# Substitutions in a minibinder against alkylhydroperoxidase

The target was alkylhydroperoxidase: MMERISLSNVGDTKFQKLLGHNSDILHSWSTLEDTLYNTGTLSAELKEQVRRTLAYGNECPYCMAKGRPDDVQKAEEIGVAVTFAHTFVHDRKAIDDTMFHVLKQYWTEKEIVELCAYVCFITASQQLGFLFQLQPN

The starting minibinder was: MVKVSYKDNKLYIEYKGNKIEYEVDPEEKEAIVLANLYDPDEDYSFFLLVYAKRIGENKWEIKRYPSYR

Co-folded model of the target and the binder:
Amino acid sequence: MMERISLSNVGDTKFQKLLGHNSDILHSWSTLEDTLYNTGTLSAELKEQVRRTLAYGNECPYCMAKGRPDDVQKAEEIGVAVTFAHTFVHDRKAIDDTMFHVLKQYWTEKEIVELCAYVCFITASQQLGFLFQLQPN
Amino acid sequence: MVKVSYKDNKLYIEYKGNKIEYEVDPEEKEAIVLANLYDPDEDYSFFLLVYAKRIGENKWEIKRYPSYR
């Protein structure tokens, strides 16, 4: 309806069908997505709250359909991750050594790498949604 | 526009009617506080991550990372 590129018939979700114009890209993208979503120690709830935070900063209409991050987080570490993601997408120059010192109080370096990779990957996906104006349902 | 100050082993965070205190261990050289604040003008809540580093007997260097628009 308002998408800039028509959806292909390859893939299950609207996002996948957008990438499905090139099945090699869709496959590689989906494989990395599965890895980042299923690997490591970061909880599914943390990842969802971060994803919601990024969606509004990256202005992907489709991605925003699940709503904003919760006003109150169940764990302090989730609130820290949400704040990190918000800073990254809205005020990237504010990401500094102090922020990473704070992150190290909550996570190992391995986990921080996982968080950063997830944040960057979701950003790339959502920026595709913005570029193509991918609409919810 | 978020004000963060320190007095008598407490960090004070003030924003548009929000007034929050956090007790700081007097022997600690740094403090990390995650505050949940409300913006009544825009009708939304956000987090403020505050990092405080002691640089003198009663002096603190404050760094803040807000999630507001």

All structures and outcomes described here were predicted by computer, and none was measured in an experiment.

Step 1. What Leu49Lys did to predicted binding was weaken it greatly relative to the starting design, the initial reference. On binder strand 5, Leu49 had rested against the target's Val80, Thr83 and Val102. The lysine variant could not be placed reliably on the target, plausibly because burying a charge in this largely nonpolar patch is costly.

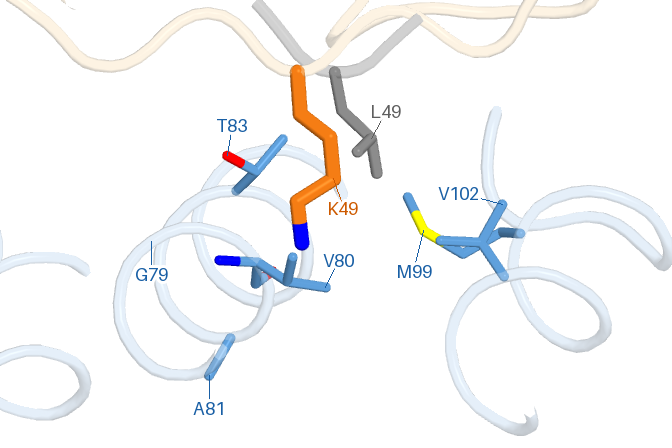
Leu49Lys overlaid on the reference pose, with the old side chain gray, the new one orange, and target residues including Val80, Thr83 and Val102 blue. Only one of the repeated predictions is pictured each time, with dashes for its possible hydrogen bonds; the text goes by what most predictions agree on, which may be fewer bonds.

Step 2. With Phe47Thr and Tyr65Pro made together, computed binding went down sharply. Phe47, on binder strand 5, had touched target Val72 and Gln73, while Tyr65, on strand 6, had hydrogen-bonded to target Asp96 and the Met99 backbone. No dependable complex emerged. Losing either ring could have mattered, as could putting proline in a strand.

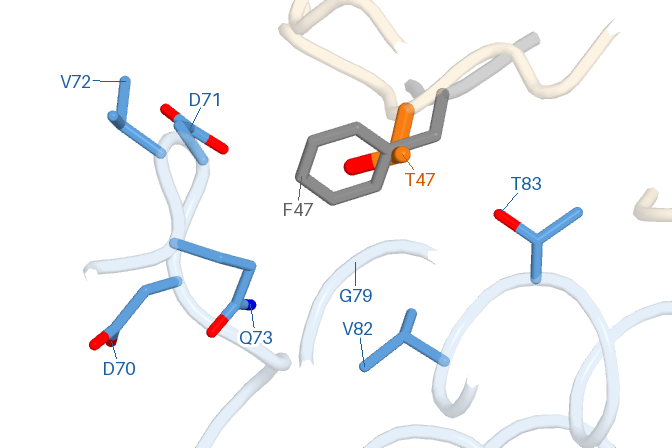
Phe47Thr overlaid on the reference pose, near target Val72, Gln73 and Gly79.

Step 3. As for Asn36Glu, the variant was predicted to bind more tightly, and it became the reference. On binder strand 4, Asn36 had hydrogen-bonded to the backbone of target Asp71, whereas glutamate only grazed Asp71 and Val72. Binder Phe47 gained contact with target Gly79, but the contacts did not clearly explain the improvement.

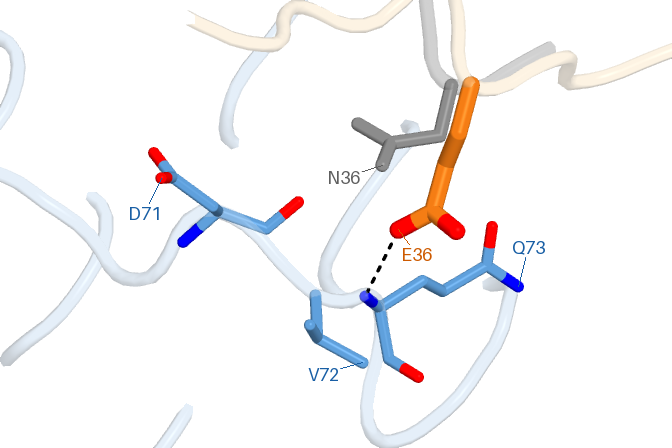
Asn36Glu beside target Asp71, Val72 and Gln73.

Step 4. Per the model, Glu30Lys probably impaired recognition of the target severely. Glu30, on binder strand 4, had lain against target His101 and hydrogen-bonded to it. Reversing the charge left the binder's placement uncertain, suggesting that a long, positive side chain was a poor neighbour for this histidine.

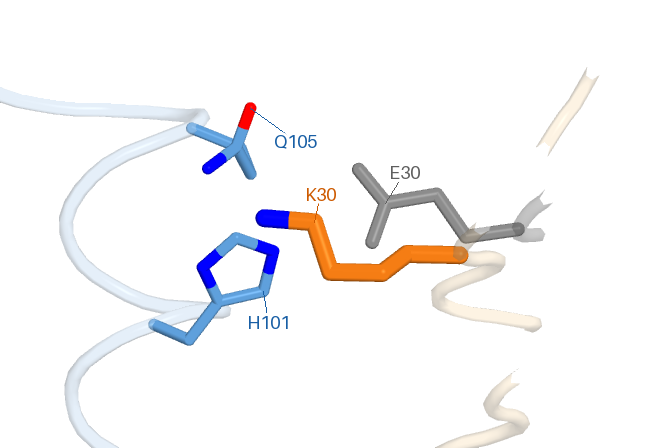
Glu30Lys overlaid on the reference pose, near target His101 and Gln105.

Step 5. What Phe47Tyr and Arg64Lys did to modelled binding was strengthen it, and both were carried forward. Binder Tyr47 kept the ring's contacts with target Gln73 and Gly79 and added a hydrogen bond to the Gln73 backbone. Position 64, on binder strand 6, made no lasting target contact with either side chain. Tyrosine's hydroxyl was therefore the likelier cause, though neither substitution was tested alone.

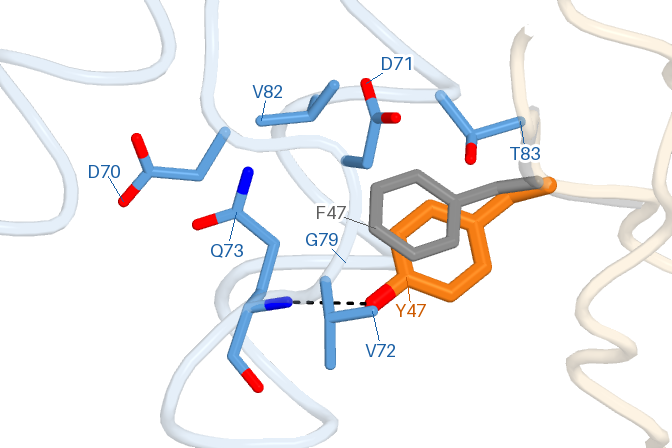
Phe47Tyr among target Val72, Gln73 and Gly79.

Step 6. When Glu30Thr and Tyr51Phe were made together, predicted binding roughly stayed put, and neither was kept. On binder strand 5, Phe51 met target Thr98, His101 and Val102 just as tyrosine had, while binder Thr30 lost touch with His101. Unless the effects cancelled, both the Tyr51 hydroxyl and the Glu30 hydrogen bond were dispensable, which pointed to lysine itself as the trouble in step 4.

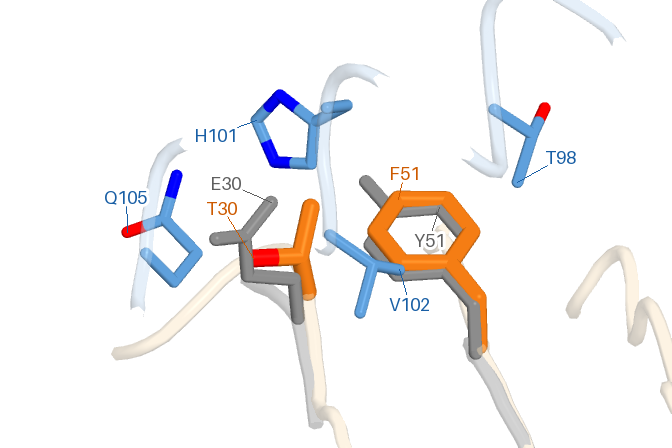
Tyr51Phe and Glu30Thr with target Thr98, His101, Val102 and Gln105.

Step 7. In the case of Arg69Gln, the binder was expected to hold the target more loosely. Arg69, in the binder's terminal loop, had formed a salt bridge with target Asp71 and leaned on target Arg68 despite their like charges. Glutamine merely brushed target Arg68 and His86. The salt bridge and packing apparently outweighed any repulsion between the arginines.

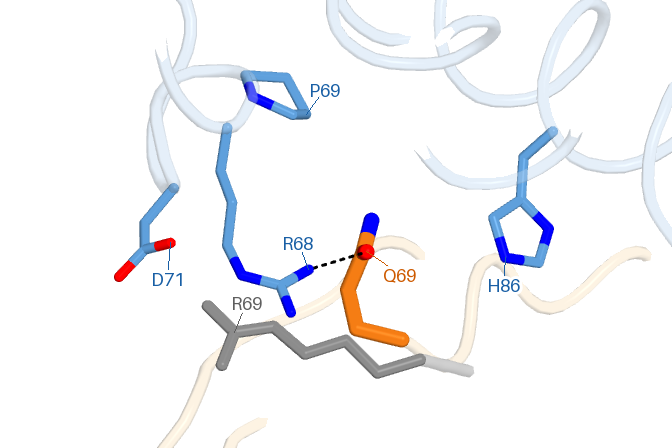
Arg69Gln near target Arg68, Asp71 and His86.

Step 8. According to the model, Tyr65Ser probably did great harm to recognition. The binder's tyrosine had lain against target Met99 while hydrogen-bonding to its backbone and to target Asp96. With serine, no convincing bound arrangement appeared. Serine also carries a hydroxyl, but presumably lacked the reach and packing surface of the ring.

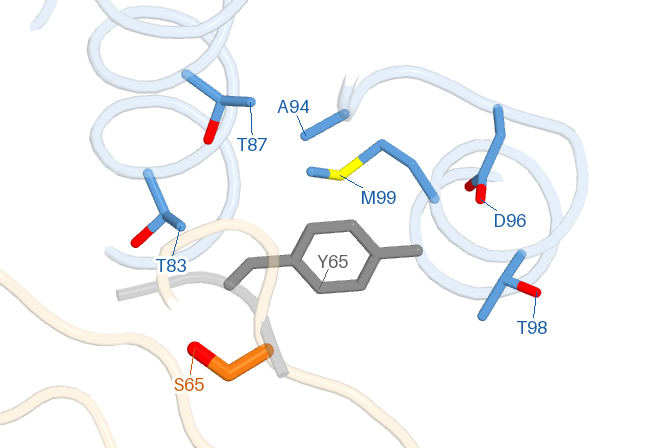
Tyr65Ser with target Asp96, Thr98 and Met99.

Step 9. The predicted effect of Ser45Asp was to weaken binding greatly. Ser45, on binder strand 5, had sat against target Asp71, but aspartate kept no stable target contact, perhaps because the two negative charges repelled. New contacts formed elsewhere, from binder Pro66, Ser67 and Arg69 to target His86, Thr83 and Asp71 respectively, but did not compensate.

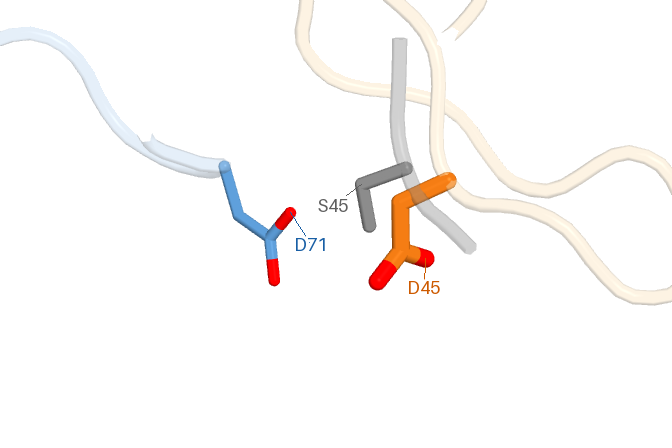
Ser45Asp and target Asp71.

Step 10. With Tyr47Trp and Tyr65Leu in the binder, computed binding fell steeply. Trp47 only skimmed the target loop from Asp71 to Gln73, and Leu65 scarcely reached target Thr98 and Val102. The hydrogen bonds of both tyrosines were gone. Hydrophobic bulk seemed a poor replacement, although the loss could not be assigned to either position.

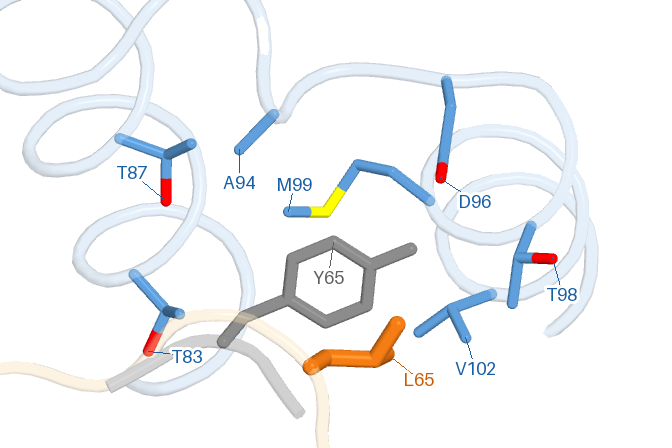
Tyr65Leu near target Asp96, Thr98, Met99 and Val102.

Step 11. As for Ser67Ile, the variant was modelled as binding more loosely. Ser67, in the binder's terminal loop, had touched target His86; isoleucine kept that contact and added target Thr83. The contacts did not explain the decline, a reminder that touching more of the target need not improve a design.

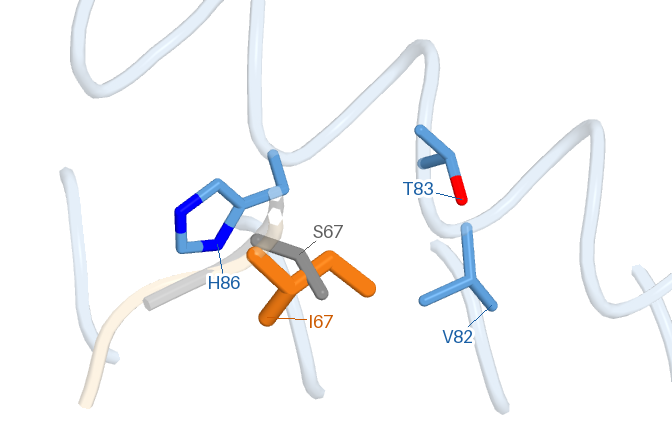
Ser67Ile beside target Val82, Thr83 and His86.

Step 12. Per the model, Leu34Glu with Ser67Lys probably impaired recognition severely. Leu34, on binder strand 4, had nestled against target Glu76, Gly79 and Val80, and binder Ser67 against target His86. The variant had no trustworthy placement. Glutamate would be expected to suit neither the nonpolar surface nor the neighbouring acid, but the lysine may also have contributed.

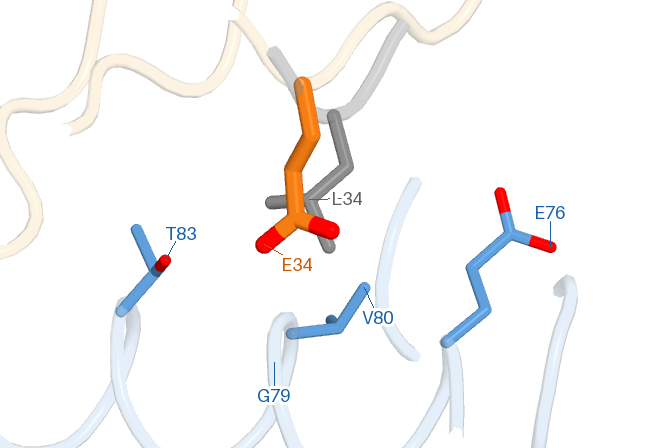
Leu34Glu with target Glu76, Gly79 and Val80.

Step 13. What Lys63Ile did to predicted binding was leave it about as it was, so the reference kept lysine. On binder strand 6, isoleucine gave up the salt bridge to target Asp96 but preserved contact with target Thr98. That charge pair apparently added little, as is common for salt bridges exposed to water.

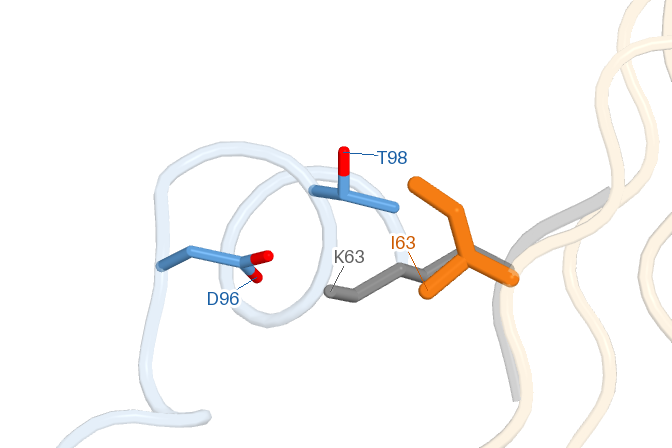
Lys63Ile beside target Asp96 and Thr98.

Step 14. When Tyr65Met and Arg69Tyr were combined, modelled binding dropped a long way. Binder Met65 still touched target Met99 but made no hydrogen bonds, and binder Tyr69 just grazed target His86, with no salt bridge to Asp71. Elsewhere, binder Tyr68 picked up target His90, while binder Leu34 lost target Glu76. The missing polar contacts at either substituted position could have been responsible.

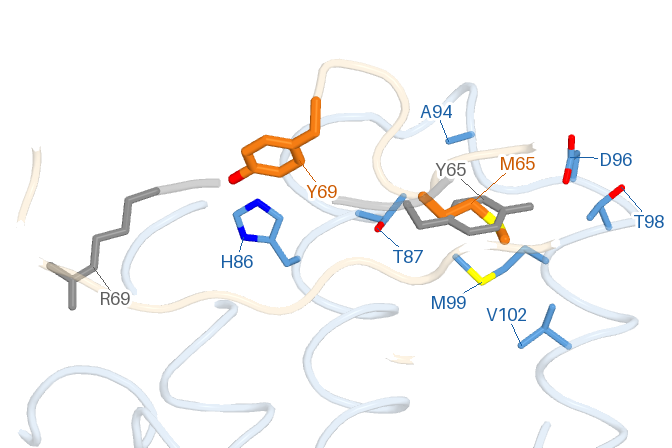
Tyr65Met and Arg69Tyr with target His86, Asp96 and Met99.

Step 15. In the case of Arg69Leu, the binder was predicted to hold the target far more loosely. Like glutamine before it, leucine made only glancing contact with target Arg68 and His86 and could not pair with target Asp71. This supported the idea that the position benefited from arginine's length and positive charge.

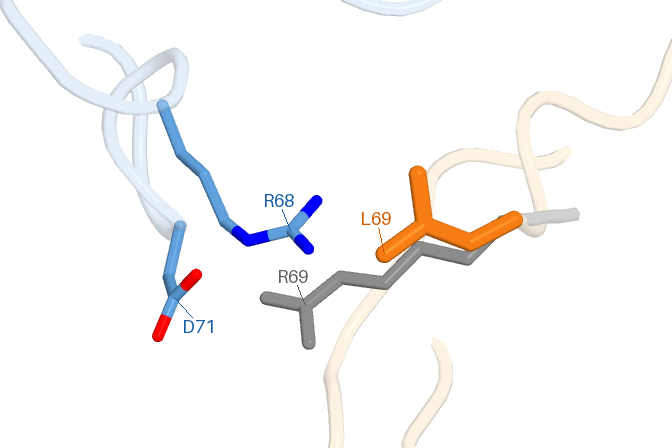
Arg69Leu near target Arg68 and Asp71.

Step 16. By the model's account, Glu36Asn probably enhanced recognition, and it was kept. Binder Glu36 had hardly touched target Asp71 and Val72, and asparagine restored the hydrogen bond to the Asp71 backbone. That bond may have helped, yet the opposite substitution had been favored in step 3. Tyr47 and Lys64 had since entered the binder, so context may have mattered, but the contacts did not settle the question.

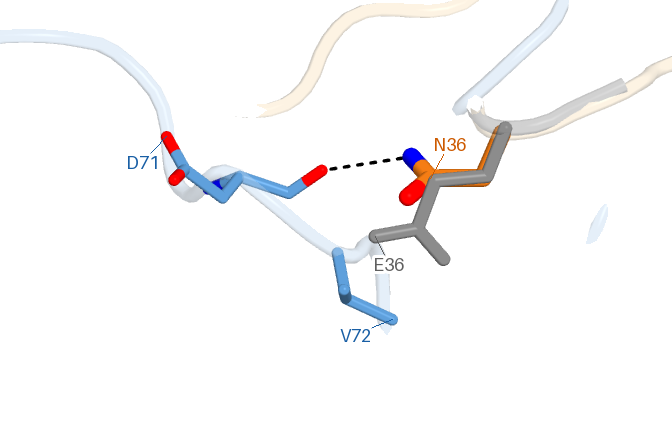
Glu36Asn beside target Asp71 and Val72.

The best design overall came from step 16: MVKVSYKDNKLYIEYKGNKIEYEVDPEEKEAIVLANLYDPDEDYSFYLLVYAKRIGENKWEIKKYPSYR

It differed from the start only by Phe47Tyr and Arg64Lys, yet its predicted binding was far better, and its interface was modelled with confidence.

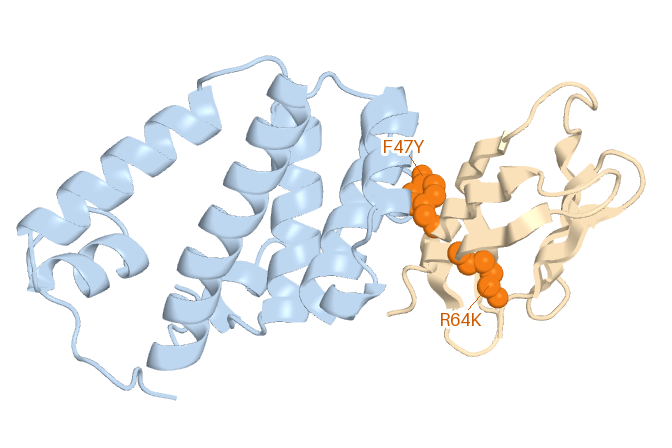
The final complex, with the target pale blue, the binder pale orange, and the Phe47Tyr and Arg64Lys side chains as orange spheres.

Against this target, the predictions favored binder strands that laid nonpolar side chains on the target's helices: Leu34 on Gly79 and Val80, Leu49 on Thr83 and Val102, Ile32 (never varied) on Val102, and an aromatic ring at 51 against Thr98, His101 and Val102. They also favored two binder tyrosines that combined packing with hydrogen bonds, Tyr47 at target Gln73 and Tyr65 at target Asp96 and Met99. Around target Asp71, the preferred binder residues were a small, neutral Ser45, a positive Arg69 and, in the final context, Asn36.

Binder position 63 tolerated isoleucine, and position 30 tolerated threonine alongside Phe51. The predictions argued against lysine at binder positions 30 or 49, aspartate at 45, isoleucine at 67, and every tested replacement of Tyr65 or Arg69, though some of those came in pairs. Glutamate at 34, lysine at 67 and threonine or tryptophan at 47 also looked best avoided, on the evidence of paired substitutions alone.